User: A phenylalanine on one helix lies amid the site on this target, a putative quinol monooxygenase from Thermodesulfobacteriota. How does this nanobody meet it?
Target: MNNNLVFTVQFDIKPEYISIFEKSLLHILNNMSAEDTFVSCYLDKNLSNETRYILYEIWNEPSVEAFIENQGSKEYRTEFNENIDNWTSSEKKVTMLAPVQEWHK
Starting nanobody: EVQLVESGGGQVETGGSLRLSCQASGSTYGINSVAWFRQRPGKEREFVATIDRLLGLETYGSSVKGRFTISRDNAKSTVYLQMNSLKPEDTAVYYCYAKLKHGESWGQGTQVTVSS

Co-folded model of the target and the binder:
């Protein structure tokens, strides 16, 4: 049974901060992709609103609490976490998901 | 080391509102989540609300959901508890709690009294 933790994160970014946001976020994503519990992540922009970013994250973690305990104090997240509220035009939106089915080629 | 200081308690009439503050100091980078607990007279400490550092997910105890809101201001290292539609049964000492990767920290508490 697939018991992965699955969630999306939506960011709405002020246009003047897009470059620094992307740089800081990619620093996190590159580092987190090497974590033992990391499974996958997609980072996409909304085609109709190019200031809106969506991440789809899959982690081999037994719970949200375990994920936060393992990831919450990672050094590579510090700069982003300290600045993200200044870069966004609205609060980020996190949606927890339950896996139903997946297909891969 | 992390120290937590609560403020904003006091007396309020039924139906009123209060906002509690919890200011963190010390090695605050290690905090994974901040929560509010309360201890009603003659009862054990009970969970009120929590907010995590990484995702910002908010969880509420069933008796306060819809009336209380937890929030944070990272620039001030402060977490708030907005308490609306207060009832006499909300009378308690409210404690701030921080969960760290290794260990935990508790505040000293602030009294909230809701009069009939």
């Amino acid at each position: 049974m697939n018991n992965n933790l699955v969630f999306t994160v939506q960011f709405d970014i002020k246009p003047e901060y897009i470059s620094i946001f992307e740089k800081s976020l990619l620093h996190i994503l590159n580092n987190m992709s090497a974590e033992d519990t990391f499974v996958s992540c997609y980072l996409d922009k909304n085609l109709s609103n190019e200031t809106r970013y969506i991440l789809y994250e899959i982690w081999n973690e037994p719970s949200v609490e375990a994920f936060i305990e393992n990831q919450g104090s990672k050094e590579y997240r510090t700069e982003f976490n300290e600045n993200i509220d200044n870069w966004t035009s609205s609060e980020k939106k996190v949606t927890m998901l339950a896996p139903v089915q997946e297909w891969h080629k | 080391e992390v120290q937590l200081v609560e403020s904003g308690g006091g007396q309020v009439e039924t139906g009123g509102s209060l906002r509690l503050s919890c200011q963190a100091s010390g090695s605050t980078y290690g905090i994974n989540s901040v929560a509010w607990f309360r201890q009603r007279p003659g009862k054990e400490r009970e969970f009120v609300a929590t907010i995590d550092r990484l995702l910002g997910l908010e969880t509420y105890g069933s008796s306060v959901k819809g009336r209380f809101t937890i929030s944070r201001d990272n620039a001030k290292s402060t977490v708030y508890l907005q308490m609306n539609s207060l009832k006499p049964e909300d009378t308690a000492v409210y404690y701030c709690y921080a969960k760290l990767k290794h260990g935990e920290s508790w505040g000293q508490g602030t009294q909230v009294t809701v009069s009939s």

Model: That is the target's F67, numbering sequentially along each chain. The binder's CDR2 leucines L54 and L55 lie against it, while its Y29 and framework N74 hydrogen-bond to the target's E82 and D85. The structures are computational models, and the binding outcomes are predictions computed from them, not measurements. Each candidate mutates the binder and is compared with the reference, the best design so far.

User: Take N to R at position 32 in CDR1 with R to K at 53 in CDR2. N32 grazes the target's I68, E69, G72 and S73, and R53 only the last two.

Model: The candidate scores below the reference, with no reliable placement on the target. Such faint original contacts don't explain the loss.

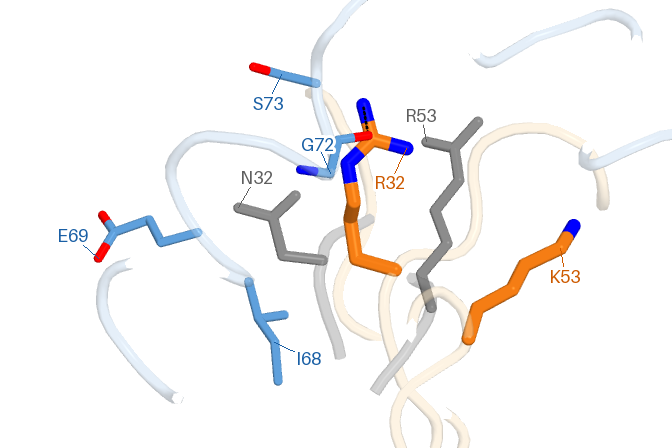
N to R at 32 and R to K at 53 near target I68, E69, G72 and S73, with old side chains gray, new ones orange and target residues blue. In every panel, a dashed line is a polar contact in that particular model; the text goes by what most predictions agree on, which may be fewer bonds.

User: What about N to S at 32, D to N at 52, L to V at 57 and, in CDR3, K to Y at 101? N32 and K101 only brush the target, D52 rests on its I68, and L57 on V64, V94 and M96.

Model: The predicted effect is strongly negative, and the pose becomes uncertain. Valine may reach that nonpolar surface less well, but any of the four mutations could be responsible.

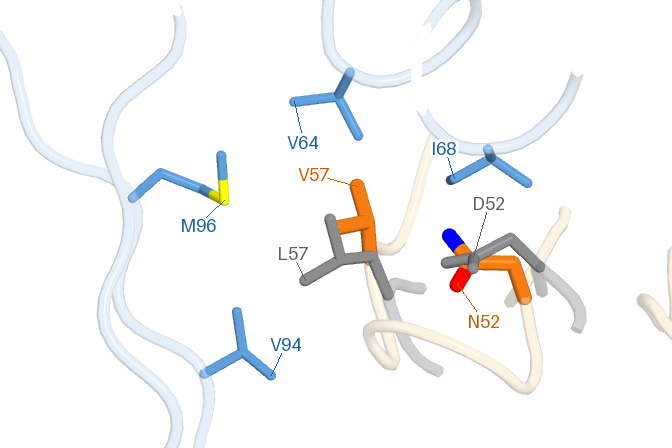
L to V at 57 and D to N at 52, with target V64, I68, V94 and M96.

User: And L to I at 54 with L to R at 55? L54 touches the target's F67, Q71, G72 and R77, with a backbone hydrogen bond to K92. L55 sits against F7, F67 and V94.

Model: This is computed to be very unfavorable, with no dependable complex. Burying arginine's charge among nonpolar groups is probably costly, though isoleucine's different branching may contribute.

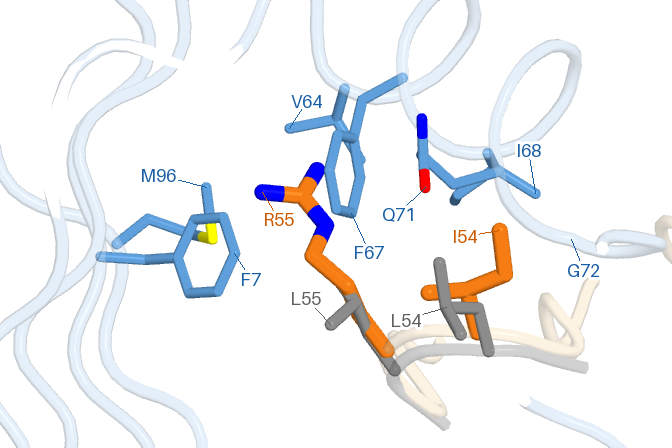
L to I at 54 and L to R at 55, overlaid on the reference pose near target F7, F67, I68 and G72.

User: Suppose the lightly touching N32 and R53 change again: N to D at 32, R to Q at 53.

Model: The pair scores below the reference and finds no settled pose. It makes the binder more negative facing a site rich in acids, which may be the trouble.

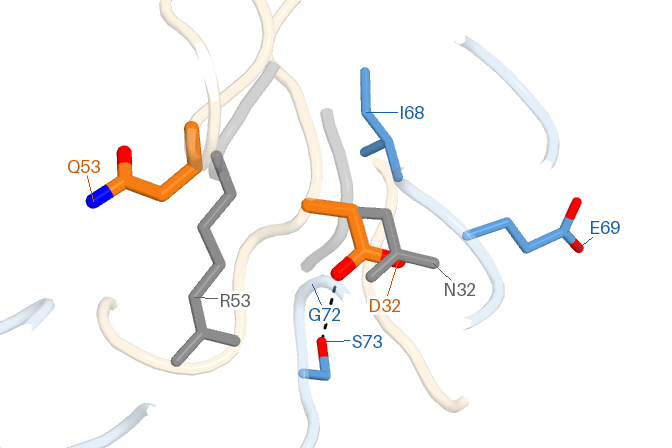
N to D at 32 and R to Q at 53, beside target I68, E69, G72 and S73.

User: Y29 in CDR1 hydrogen-bonds to the target's E82. What does Y to A at position 29 do?

Model: The predicted effect is neutral, so the reference stays. A29 makes no lasting contact, suggesting that the tyrosine's bond adds little, perhaps because water can replace it.

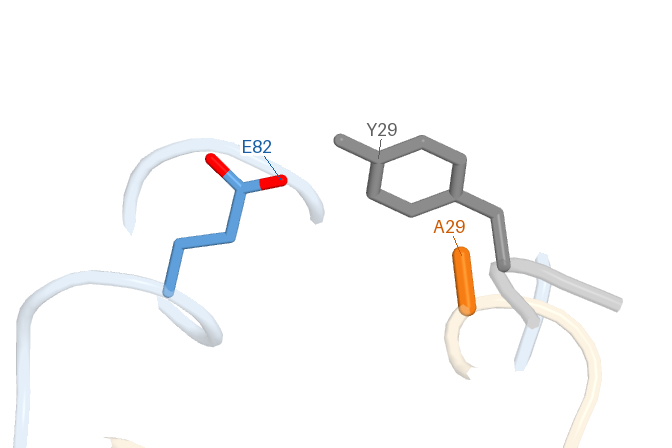
Y to A at 29, with target E82.

User: Then Y to L at 29, the E82 partner, with L to Q at 55, which faces the target's F7, F67 and V94?

Model: That scores far below the reference, and its placement is unreliable. Since Y29 appears dispensable, suspicion falls on glutamine's polar amide in a nonpolar patch.

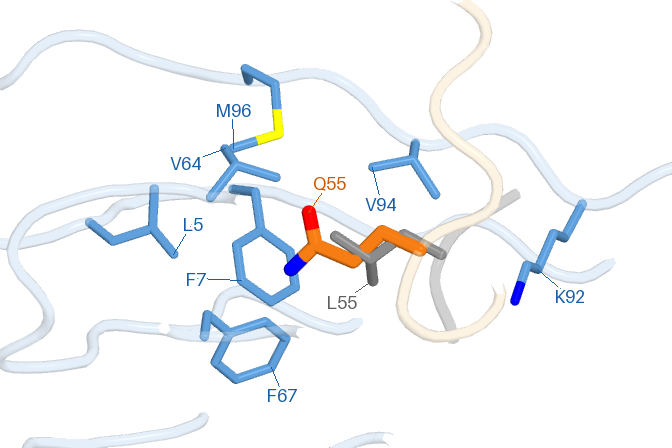
L to Q at 55, overlaid on the reference pose among target F7, F67 and V94.

User: At those same contacts, how about Y to R at 29 and L to K at 55?

Model: The predicted effect is again heavily negative, with no clear pose. Arginine could in principle pair with the target's E82, but lysine likely pays dearly for shedding water beside F7 and F67.

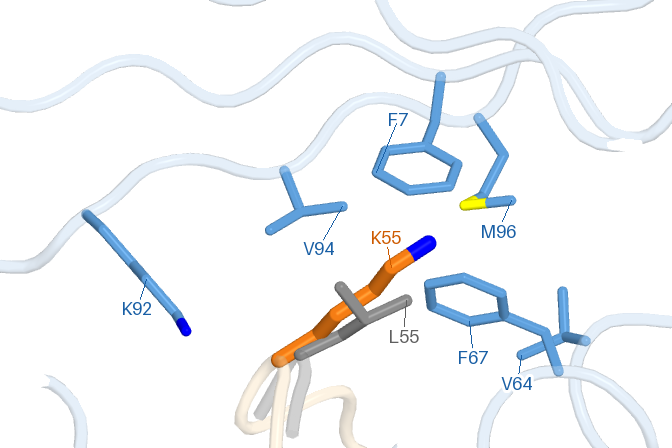
L to K at 55, overlaid on the reference pose near target F7, F67, K92 and V94.

User: D52 leans on the target's I68. What happens with D to L at position 52 alone?

Model: It is computed to be unfavorable, and the docking is uncertain. Leucine would seem a natural partner for isoleucine, so the contacts leave this unexplained.

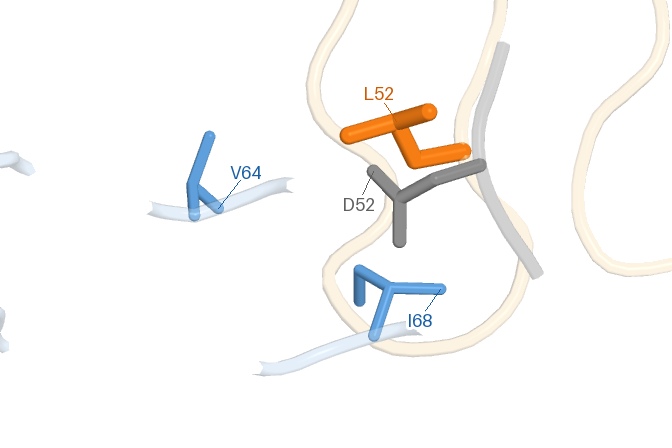
D to L at 52, with target V64 and I68.

User: Consider Y to N at 29, R to K at 53, G to N at 56 and L to H at 57. Y29 bonds to the target's E82, R53 skims G72 and S73, G56 has no steady partner, and L57 covers V64, V94 and M96.

Model: This candidate scores above the reference and replaces it, with all four mutations carried forward. The pose shifts. N29 rests on the target's E82 and hydrogen-bonds to its backbone. K53 bonds to the backbone of N81 and, through its own backbone, to K92. N56 bonds to the backbone of K92, while H57 lies on V64 and I68 and bonds to E65.

Elsewhere, the binder's L55 gains I68, its K101 forms a salt bridge with E75, and its L54 leaves G72. Polar anchors around the nonpolar center plausibly help, but no single mutation can take the credit.

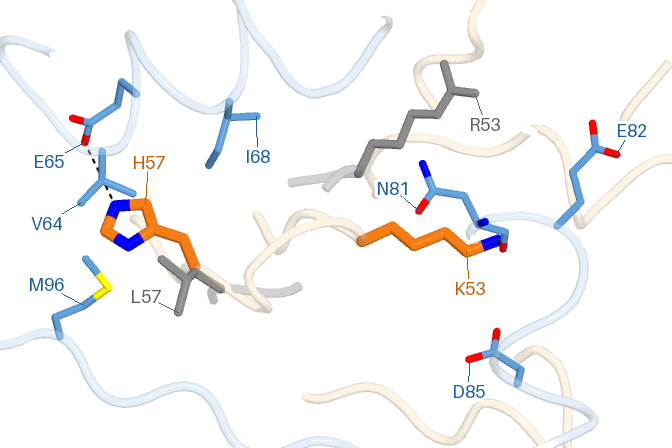
L to H at 57 and R to K at 53, with target V64, E65, I68 and N81.

User: From there, what about D to N at 52 and L to D at 54? D52 touches the target's I68, and L54 meets F67, I68 and R77, its backbone bonding to K92.

Model: The predicted effect is sharply negative, leaving no trustworthy pose. Aspartate probably suits F67 and I68 poorly, even with R77 nearby, although N52 is not tested separately.

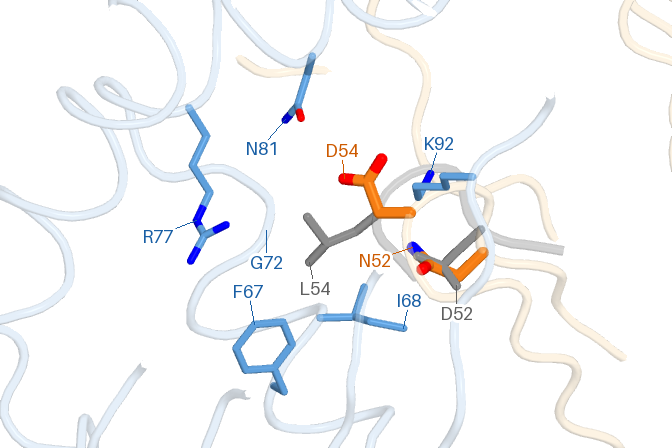
L to D at 54 and D to N at 52, with target F67, I68, R77 and K92.

User: Try N to D at 29, D to A at 52, L to T at 55 and H to S at 57. On the target, N29 holds E82, D52 touches I68, L55 meets F7, F67, I68 and V94, and H57 contacts V64, E65 and I68.

Model: Together they are computed to be highly unfavorable, and no stable arrangement emerges. Three side chains shrink over the nonpolar surface and an acid lands near E82, so several causes are plausible.

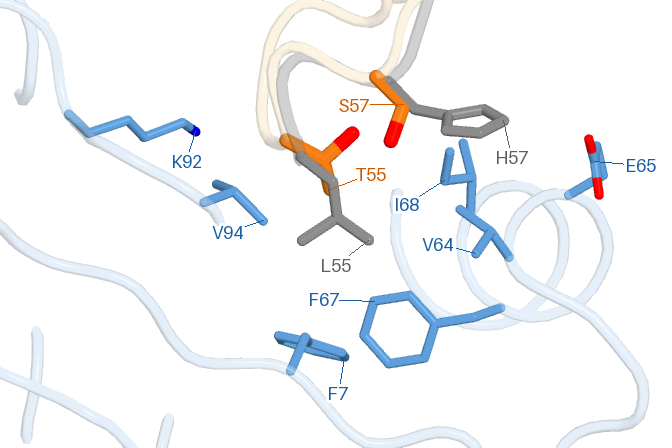
L to T at 55 and H to S at 57, overlaid on the reference pose near target F7, V64, E65 and F67.

User: And N to S at 29, by the target's E82, with L to P at 55, in the patch around F67?

Model: The candidate scores far below the reference, without a convincing pose. Proline has less reach than leucine and constrains the backbone, so it may distort CDR2. S29 could also contribute.

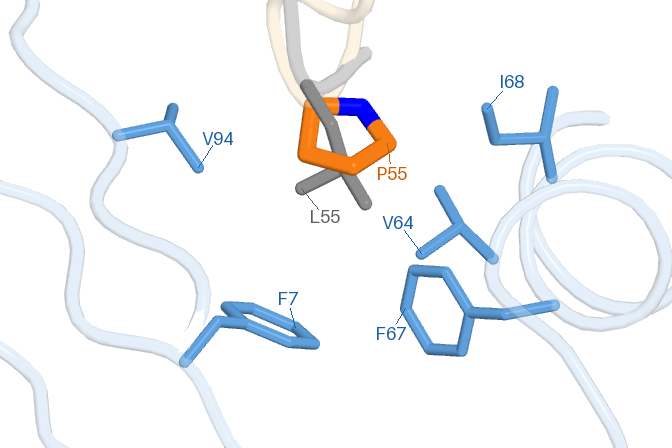
L to P at 55, overlaid on the reference pose with target F7, F67, I68 and V94.

User: L55 touches the target's aromatic F7 and F67, plus I68 and V94. How does L to Y at position 55 fare?

Model: Even alone, its predicted effect is strongly negative, and the pose is unresolved. Tyrosine is bulkier and carries a hydroxyl, so this spot seems to need both leucine's size and its nonpolar character.

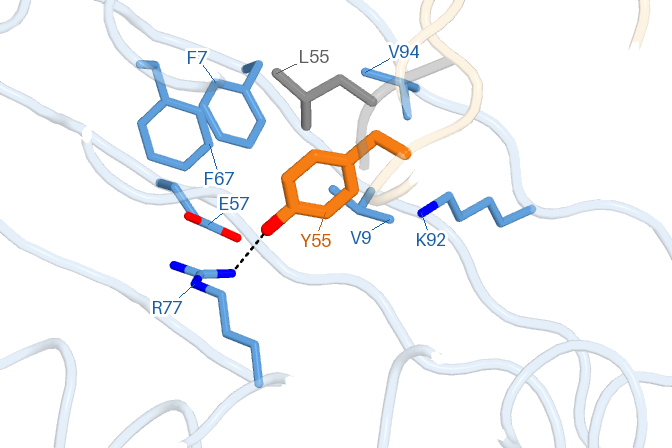
L to Y at 55, among target F7, V9, F67 and V94.

User: What of D to M at 52 with K to N at 53? D52 rests on the target's I68, and K53 bonds to N81 and K92.

Model: It scores below the reference. M52 still touches I68, and N53 keeps the backbone bond to K92 but loses N81, perhaps being too short. The binder's L54 also loses its K92 bond, and L55 its I68 contact. Either mutation could be behind this.

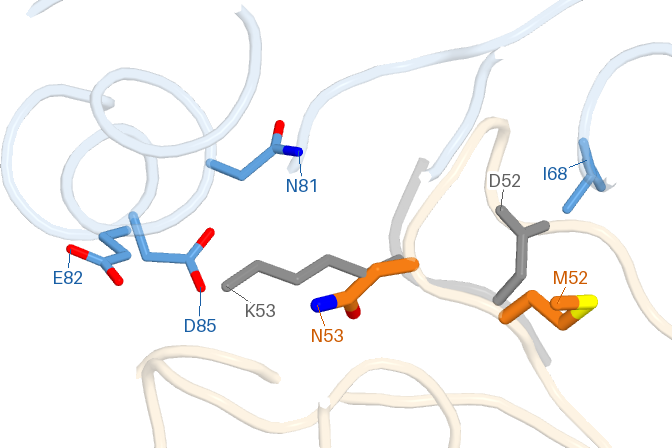
K to N at 53 and D to M at 52, with target I68, N81, E82 and D85.

User: What if K53, with those bonds to N81 and K92, changes alone, K to G at position 53?

Model: That is computed to be very unfavorable. G53 has no steady contact, H57 loses the target's E65 and I68, and L55 loses I68. New touches, N32 on I68 and K101 on S73, don't compensate. The lysine likely anchors the loop, and glycine may loosen it further.

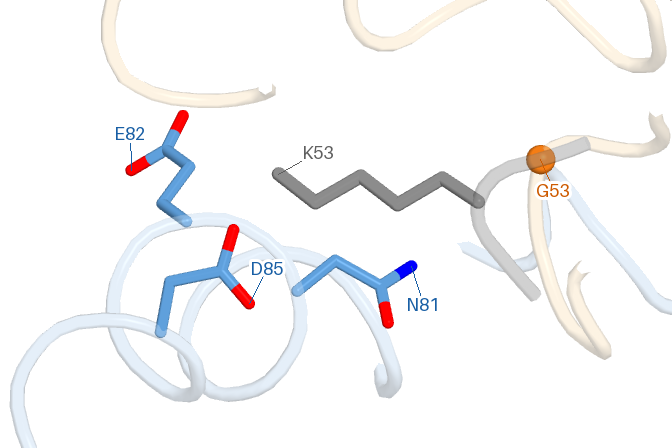
K to G at 53, with target N81, E82 and D85.

User: Now N to Y at 29, N to T at 56, H to L at 57 and K to R at 101. On the target, N29 bonds to E82, N56 to K92, and H57 to E65 while touching V64 and I68. K101 pairs with E75 and bonds to T78.

Model: The predicted effect is large and negative, with no reliable docking. Y29 and L57 both occur in the starting design, but may not suit the shifted pose. Four polar anchors change at once, so their roles can't be separated.

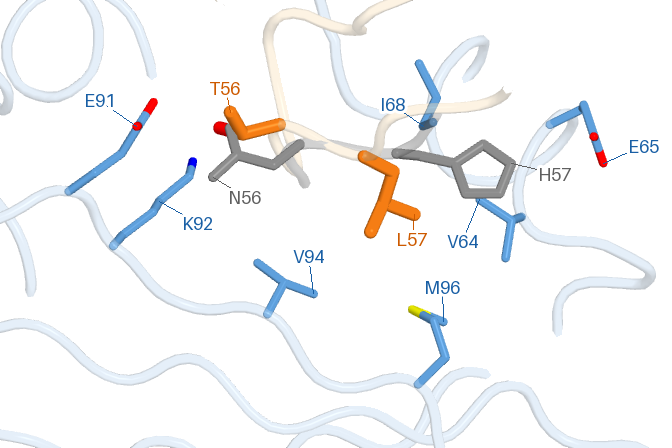
H to L at 57 and N to T at 56, with target V64, E65, I68 and K92.

User: How about D to F at position 52, where the aspartate meets the target's I68?

Model: This scores above the reference and takes its place. F52 still lies on I68. The binder's N56 gains a further hydrogen bond to K92 and its K101 one to the backbone of S73, while L54 loses its K92 bond and L55 its I68 contact.

A flat ring may cover I68 particularly well. Nonpolar character alone is an insufficient explanation, since leucine scores lower here, albeit in the starting design, as does methionine paired with N53.

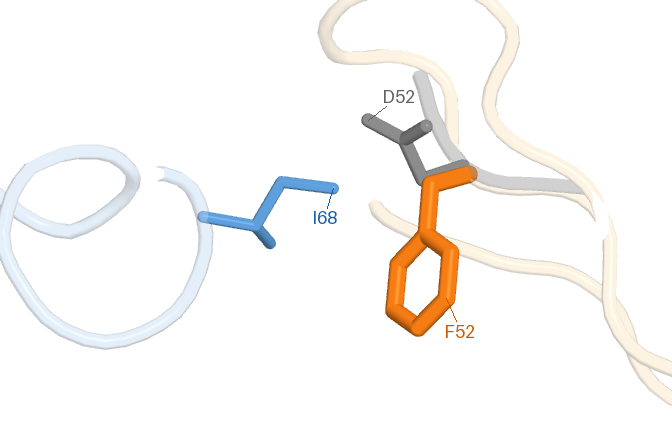
D to F at 52, with target I68.

User: With F52 kept, what about G to L at 30 in CDR1 and L to M at 54? G30 has no steady contact, and L54 touches the target's F67 and I68.

Model: The pair is computed to be favorable and becomes the reference. L30 settles against the target's E82, and M54 reaches G72 and R77 as well as F67 and I68. The binder's K101 trades its S73 bond for one to T78. Broader surface contact probably helps, though neither mutation is tested alone.

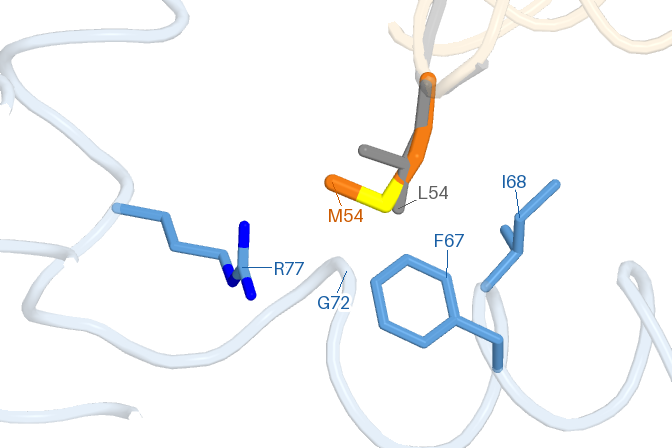
L to M at 54, with target F67, I68, G72 and R77.

User: Which design comes out best overall, and what does this target want?

Model: The one just described scores far above the start, with a confidently modeled interface. It carries N29, L30, F52, K53, M54, N56 and H57.
Final nanobody: EVQLVESGGGQVETGGSLRLSCQASGSTNLINSVAWFRQRPGKEREFVATIFKMLNHETYGSSVKGRFTISRDNAKSTVYLQMNSLKPEDTAVYYCYAKLKHGESWGQGTQVTVSS

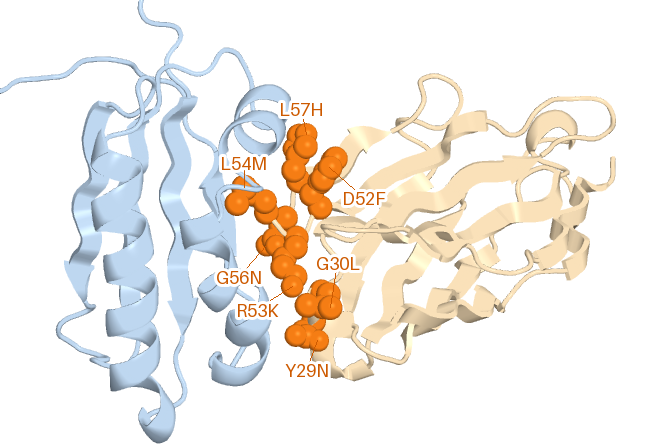
The whole final complex, with the target pale blue, the binder pale orange and side chains that differ from the start as orange spheres.

The predictions favor a nonpolar center in CDR2: leucine at 55 against the target's F7, F67 and V94, methionine or leucine at 54 over F67 and I68, and phenylalanine at 52 on I68.

Around it they favor hydrogen-bonding side chains, most clearly lysine at 53, reaching the target's N81. The binder's N56 meets K92, H57 meets E65, K101 meets E75 and T78, and framework N74 meets D85 and E91, though their separate contributions are unknown. N29 and L30 both face E82. Like charges remain close, the binder's R72 to K92 and its D73 to E91, with untested consequences.

The predictions argue against replacing L55, since every candidate that does so scores far lower, and against glycine at 53. Aspartate at 54 and leucine at 52 also look best avoided.